Mutation trials on a minibinder for ribosomal protein S20

The target is 40S ribosomal protein S20 from Hanseniaspora.

Target sequence: MSEVEKVEIQDQPEKVYYVQLNMVSSNVKELEEFATVAGNKFSALKTKKGPVRLPTKTLKITTRKTPNGEGSKTWETYELKVHKRYITGQIPASAIVHFLNFTVPSSVTVSIQTKESSA

Starting binder: GSEEMLERLIERVKEELKELGFKEKAGEDFIYYNSDDYSYIRIRVDKDSIEITFKPGKGSPDSKSLQNKVIKILKKLLEELESQ

Co-folded model of the target and the binder:
């Protein structure tokens, strides 16, 4: 019986990557739904952490409501609240596509950070 | 060597993004693409790490299709780094 495949596996174990999935949105409902879906997928990983809620960032945009020279000097402030979550896990190289196969809502910005786990 | 293979992969990635309607924007140490529907993709590749940031736009008909391409790009880049 040939053991060549087993020897090759023994000599070069599959690399495992630390993966951090960051997700950001101004739409908290869609963000939470996405974080739940991604979190459920990552639950198969024993190394899973999260979803972790990060502090909400408020961006303020101040503009003039009317052209200069009319009536009072009126400023209008628009607030944009940016919600952030992250999930982490250690994923074998062969499983990367599987664990990151989820649908991203158009309101959500996703950042996938990967690096080799320490050997 | 491996720099040559990574460079070819990056060029294929650029072609795929242009077919999706993205326009390349120059960055110092990353690839950045943007489209008229406000979707964008940013890719940064270092020796032992890869970061991909993406946002589907409102006009994007299927964020799943974009996300699937992004994840496949990530896997290919990781495989190339692994072979080094």
């Amino acid at each position: 019986m040939s053991e060549v495949e087993k020897v090759e596996i023994q000599d070069q174990p599959e690399k495992v990557y630390y993966v951090q999935l960051n997700m950001v949105s101004s739409n908290v409902k869609e963000l939470e739904e996405f974080a739940t879906v991604a979190g459920n997928k990552f639950s198969a990983l024993k190394t899973k952490k999260g979803p972790v809620r990060l502090p909400t960032k408020t961006l303020k945009i101040t503009t003039r409501k009317t052209p200069n020279g009319e009536g009072s000097k009126t400023w209008e402030t628009y607030e944009l609240k940016v919600h952030k979550r992250y999930i982490t896990g250690q994923i074998p190289a062969s499983a990367i596509v599987h664990f990151l196969n989820f649908t991203v809502p158009s309101s959500v910005t996703v950042s996938i950070q990967t690096k080799e786990s320490s050997a | 060597g491996s720099e040559e293979m990574l460079e070819r992969l990056i060029e294929r990635v650029k072609e795929e993004l242009k077919e999706l309607g993205f326009k390349e924007k120059a960055g110092e140490d990353f690839i950045y693409y943007n489209s008229d529907d406000y979707s964008y993709i940013r890719i940064r590749v270092d020796k032992d790490s890869i970061e991909i940031t993406f946002k589907p736009g409102k006009g994007s008909p299927d964020s799943k299709s974009l996300q699937n391409k992004v994840i496949k790009i990530l896997k290919k880049l990781l495989e190339e780094l692994e072979s080094q």

All structures and binding changes here are computed predictions, not experimental observations.

Trial 1. The mutations are F54Y, K55R and K64Q. In the binder's third strand, F54 packs against target V104, V110 and I112, while K55 hydrogen-bonds to the target S106 backbone and touches T109. K64, in the second helix, rests on target T103. Applied to the starting binder, the set yields a far looser predicted binder. No reliable pose emerges to explain why, and the starting design remains the incumbent.

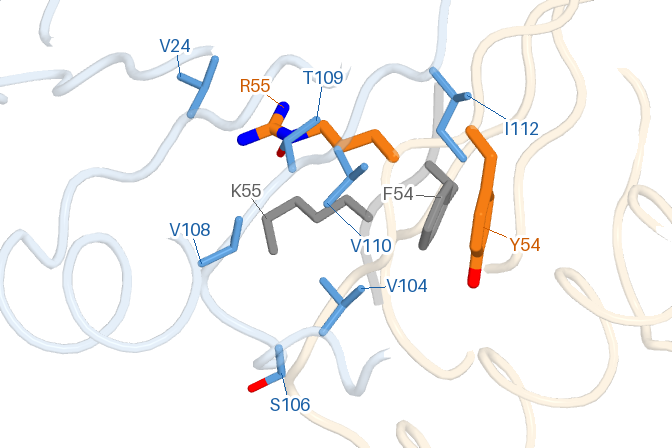
F54Y and K55R overlaid on the earlier pose near target V104, S106 and V110, with old side chains gray, new ones orange and target residues blue. Here and below, any dashes link polar atoms that lie close in one sampled model; the description keeps to bonds found in a majority of the models.

Trial 2. The mutations are E28P, P56V and K64Q. Among binder loop residues, E28 has no stable target contact and P56 lies against target V104 and S106; K64 rests on target T103. The mutations boost predicted affinity, and this variant becomes the incumbent. P28 stays off the interface, V56 only grazes target S106, and Q64 hydrogen-bonds to T103. An amide suits a threonine hydroxyl, but the gain cannot be assigned to one mutation.

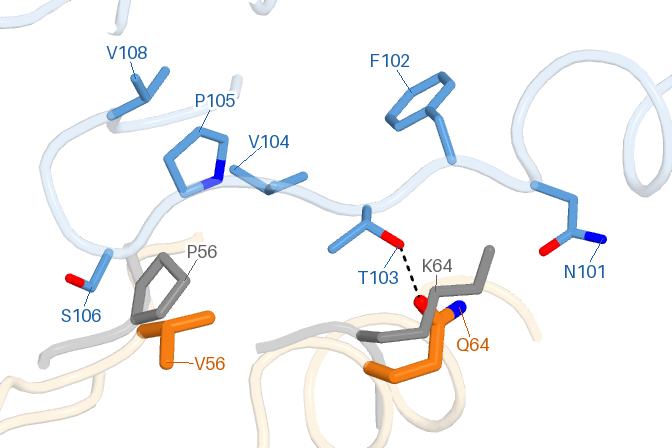
P56V and K64Q beside target T103, V104 and S106.

Trial 3. The mutation is E82A, near the end of the second helix, where the glutamate touches target K15 and hydrogen-bonds to Y17. In this binder, E82A boosts computed binding and is carried forward. A82 still touches target K15 and now hydrogen-bonds to it through backbone, while the Y17 bond disappears. A small side chain may let the helix end settle more comfortably.

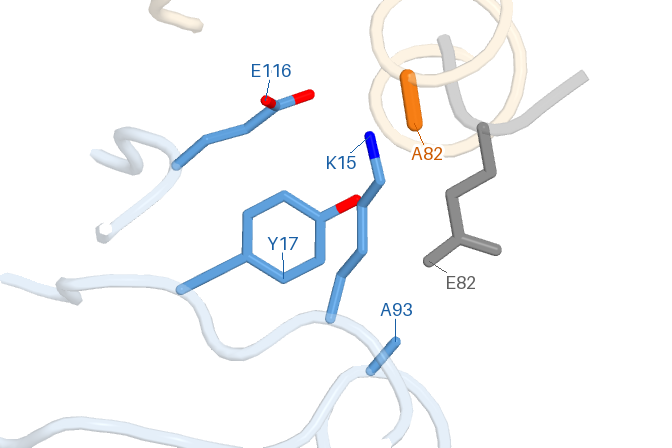
E82A near target K15 and Y17.

Trial 4. The mutations are F54Y, K55R and I71L. F54 covers target V104, V110 and I112, K55 now lies against target S107 and T109, and helical I71 meets target V97 and L100. Together they yield a tighter predicted binder, the new incumbent. Y54 keeps the same hydrophobic partners, R55 hydrogen-bonds to the target S106 backbone, and L71 shifts to target L100 and N101. Binder E51 also gains a hydrogen bond to target Q113. F54Y and K55R were both in trial 1, so their effect seems to depend on the surrounding sequence.

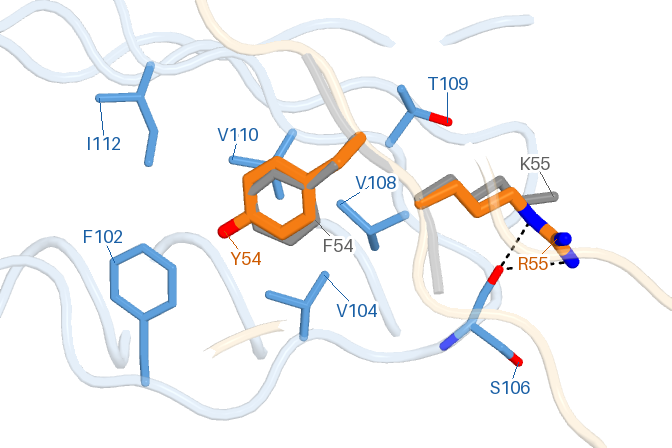
F54Y and K55R with target V104, S106, V110 and I112.

Trial 5. The mutation is K75M, at a second-helix lysine that only brushes target V97. It compromises predicted affinity and is dropped. M75 packs against target V97, L100 and N101, as suits a nonpolar side chain. However, the binder strand loses a hydrogen bond from I50 to target T114, another from E51 to Q113, and the packing of Y54 on I112. Closer helix contact may come at the strand's expense.

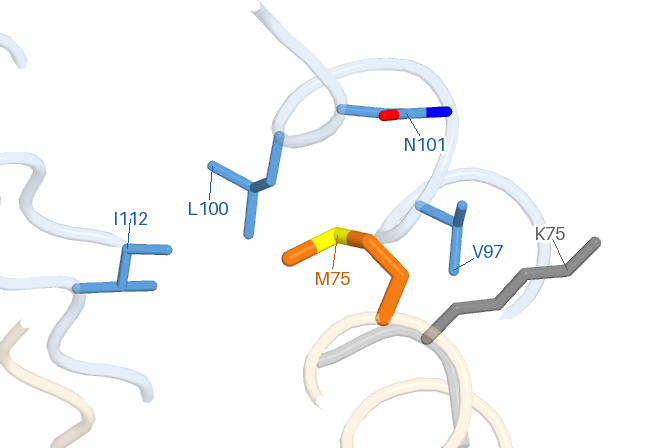
K75M near target V97, L100 and N101, with the old binder overlaid on the new pose.

Trial 6. The mutations are I50V, Q67T and K75M. Strand residue I50 pairs its backbone with target T114, helical Q67 hydrogen-bonds to the target L100 backbone and touches F102, and K75 brushes target V97. In this binder, the set sharply reduces modelled binding and is discarded. V50 keeps the pairing and M75 meets target I96, V97 and L100, but T67, probably too short, has no stable partner. Binder E51 and Y54 lose the same contacts as in trial 5.

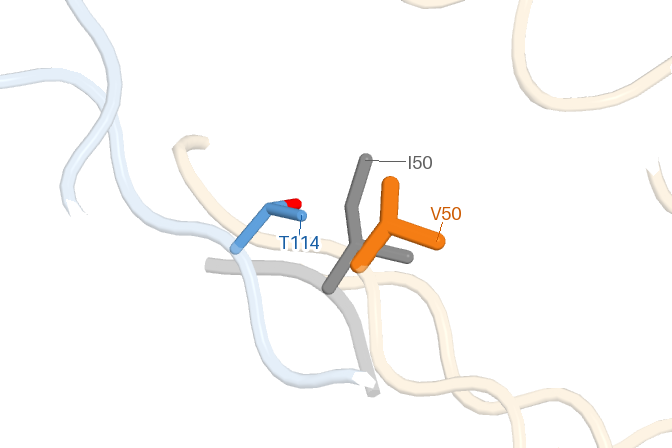
I50V beside target T114.

Trial 7. The mutations are Q67T, N68D and K75M, all in the second helix. Q67 engages target L100 and F102, while N68 and K75 lightly touch target N101 and V97, respectively. The set yields a looser predicted binder, so the incumbent stands. T67 and D68 make no lasting contact, and M75 repeats the packing and strand losses of trial 5. The outcome also resembles that of K75M alone, so the methionine could account for much of it.

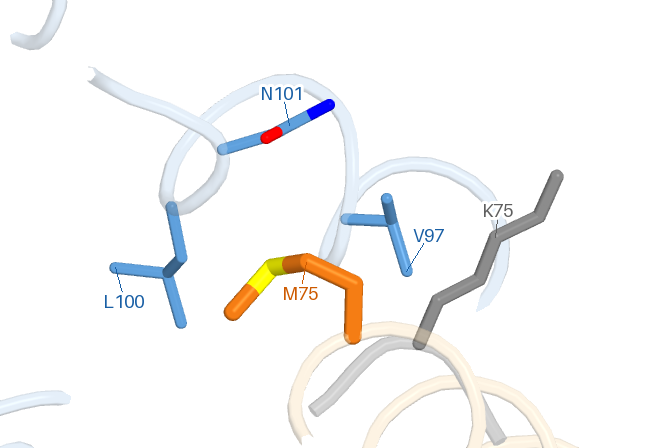
K75M against target V97, L100 and N101, with the old binder superimposed on the new pose.

Trial 8. The mutation is T53D, at a strand threonine that packs against and hydrogen-bonds to target S111. It severely compromises predicted affinity and is not kept. D53 retains both interactions, but binder E51 loses its hydrogen bonds to target S111 and Q113, and L74 leaves target T114. Aspartate favors strands less than threonine does, and its charge may repel nearby E51.

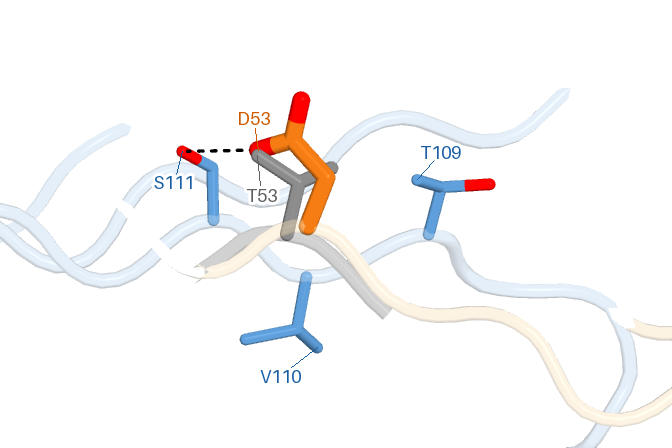
T53D facing target T109, V110 and S111.

Trial 9. The mutations are D48A, I50S and L71W. Loop residue D48 skims target T114, K115 and E116, I50 pairs with target T114, and L71 rests on target L100 and N101. In this binder, they greatly reduce computed binding, and the incumbent stays. The binder docks differently, with S50 at target L59 and K60, W71 at target I61 and Y78, and A48 unengaged. A weaker strand former or an oversized ring could each disfavor the original site.

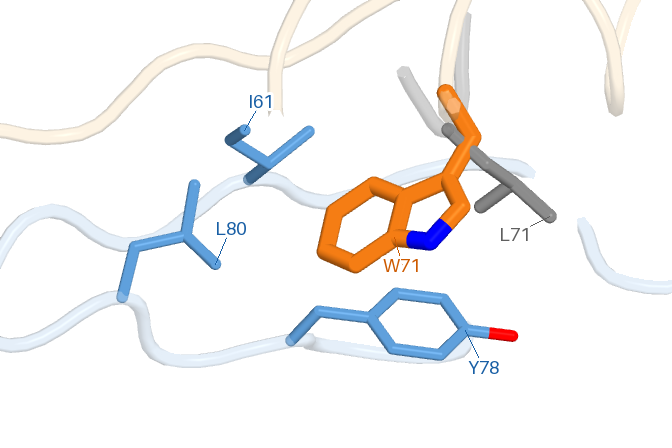
L71W near target I61, Y78 and L80, with the old binder overlaid on the new pose.

Trial 10. The mutations are T53N, K58N and L78K. T53 hydrogen-bonds to target S111, loop residue K58 touches target S106, and helical L78 packs against target Y17 and I96. The combination yields a much looser predicted binder and is dropped. Its placement is too uncertain to read contacts from. Possible causes include losing a strand-favoring threonine and putting a charge against a hydrophobic patch.

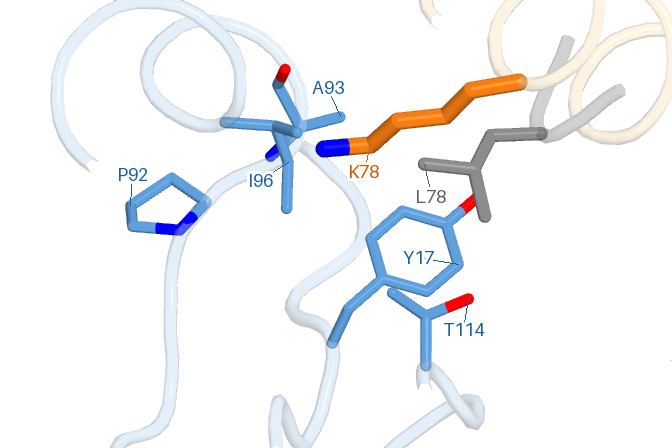
L78K near target Y17 and I96, overlaid on the earlier pose.

Trial 11. The mutations are Y54K, Q67H and L78Y. Y54 covers target V104, V110 and I112, Q67 engages target L100 and F102, and L78 meets target Y17 and I96. They heavily compromise expected affinity, leaving the incumbent in place. There is no dependable pose. Lysine seems poorly suited to the nonpolar surface under Y54, though either new ring could also fit badly.

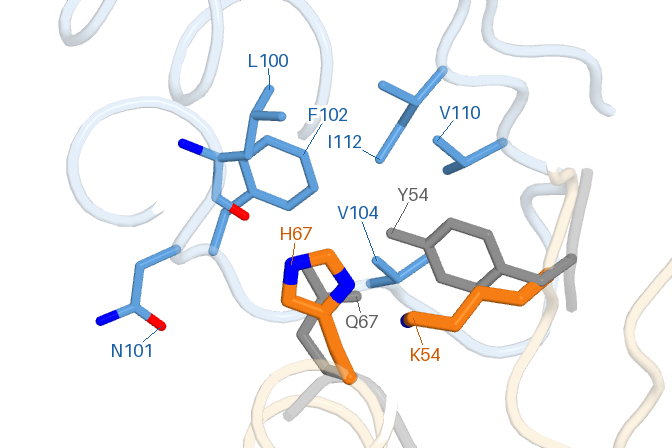
Y54K and Q67H near target L100, F102, V104 and V110, overlaid on the earlier pose.

Trial 12. The mutation is S63P, at a loop serine that just reaches target T103. In this binder, S63P does not appreciably alter predicted binding, and the incumbent is retained. P63 has no stable target contact, suggesting that the serine's light touch contributes little.

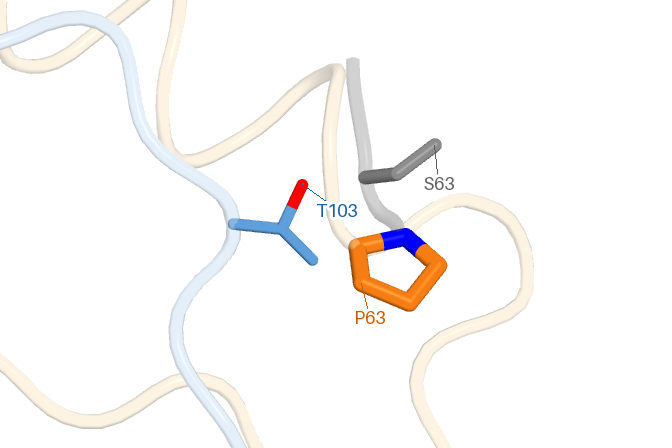
S63P near target T103.

Trial 13. The mutations are E51P, Y54F and R55K, all in the third strand. E51 hydrogen-bonds to target S111 and Q113, Y54 covers target V104, V110 and I112, and R55 bonds to the target S106 backbone. They yield a far looser predicted binder and are discarded. P51 only grazes target I112 and Q113, and F54 packs against I112 alone, though K55 keeps the S106 bond. Binder I50 and T53 also lose hydrogen bonds. Proline lacks a backbone NH and distorts strands, making it the likeliest cause.

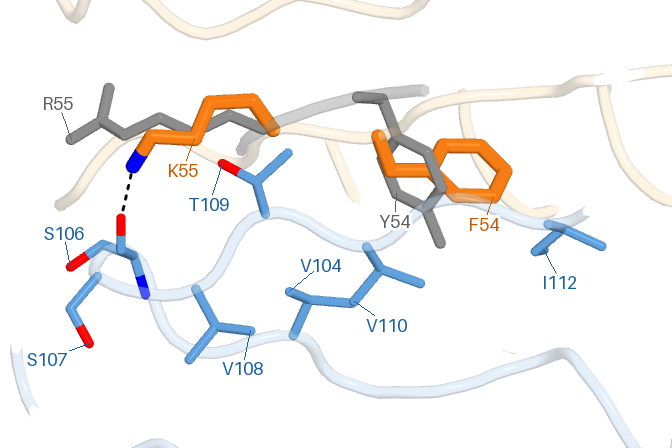
Y54F and R55K beside target V104, S106, V110 and I112.

Trial 14. The mutations are E51F, L74R and K75R. E51 hydrogen-bonds to target S111 and Q113, while in the helix L74 touches target T114 and K75 brushes V97. The mutations strongly compromise modelled affinity and are not kept. F51 lies against target Q113 without hydrogen bonding, and R75 packs against target V97. R74 bonds to the target L100 backbone, which binder Q67 releases. Lost polar contacts on the strand and an added charge near hydrophobic residues may both contribute.

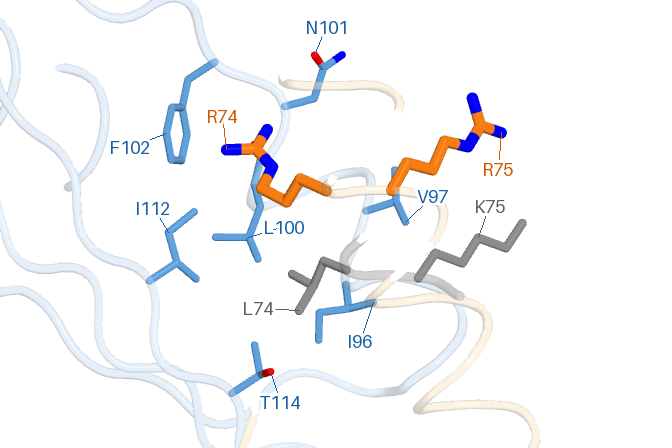
L74R and K75R near target V97, L100 and T114.

Trial 15. The mutations are Y54F, N68H and L71V. Y54 covers target V104, V110 and I112, N68 skims target N101, and L71 rests on target L100 and N101. In this binder, the set reduces predicted binding, and the incumbent stands. F54 keeps the same partners, H68 grazes target V97, and V71 moves to target I96, V97 and L100. Binder R55 loses its bond to target S106. Valine's weaker helix preference may matter, but the contacts single out no cause.

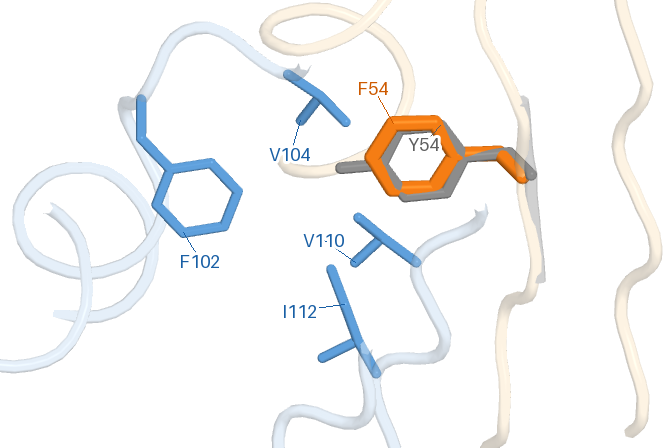
Y54F among target F102, V104, V110 and I112.

Trial 16. The mutations are I52S, L78A and L81E. Strand residue I52 pairs its backbone with target I112, L78 packs against target Y17 and I96, and helical L81 has no stable target contact. They yield a much looser predicted binder and are dropped. No credible pose is found. Removing three large hydrophobic side chains may weaken the binder's fold as well as its interface.

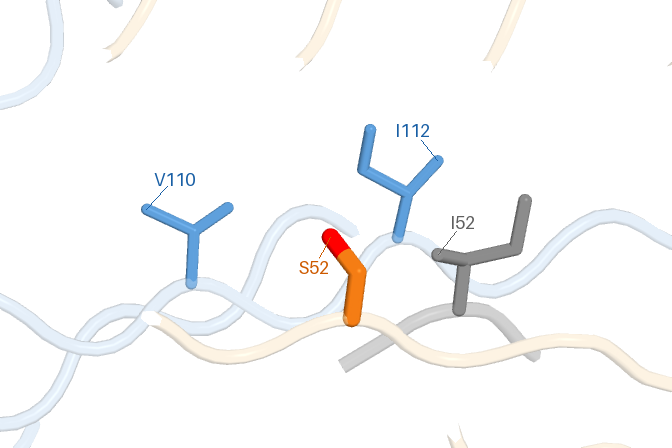
I52S near target V110 and I112, overlaid on the earlier pose.

The best design comes from trial 4 and carries E28P, F54Y, K55R, P56V, K64Q, I71L and E82A. It is predicted to bind far better than the start, with a confidently modelled interface.

Final binder: GSEEMLERLIERVKEELKELGFKEKAGPDFIYYNSDDYSYIRIRVDKDSIEITYRVGKGSPDSQSLQNKVLKILKKLLEELASQ

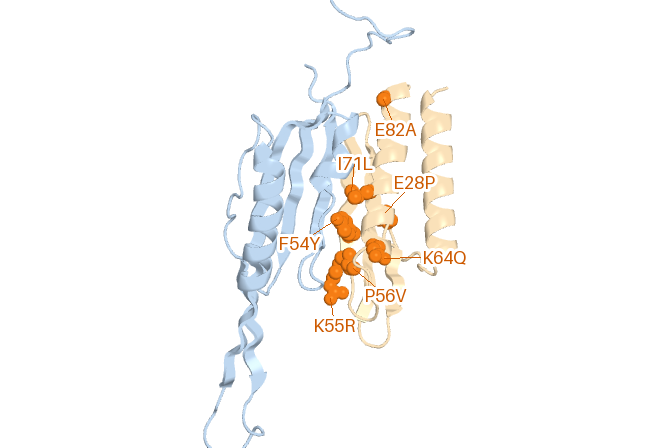
The final complex, with the target pale blue, the binder pale orange and side chains that differ from the start as orange spheres.

The predictions favor a binder that pairs a strand with target V110 to T114 and lays a helix alongside. On that strand, they favor isoleucines at binder positions 50 and 52, E51 and T53 hydrogen-bonding to target Q113 and S111, and an aromatic at 54 over target V104, V110 and I112. A long basic side chain at 55 can reach the target S106 backbone.

On the helix, they favor Q67 reaching the target L100 backbone, leucines at 71, 74 and 78 against target L100, T114, Y17 and I96, and alanine at 82 beside target K15. Most of these preferences are inferred from combined mutations. The clearest things to avoid are aspartate at 53 and methionine at 75, each tested alone. With less certainty, the predictions also disfavor proline in the pairing strand and charged side chains at the hydrophobic contacts.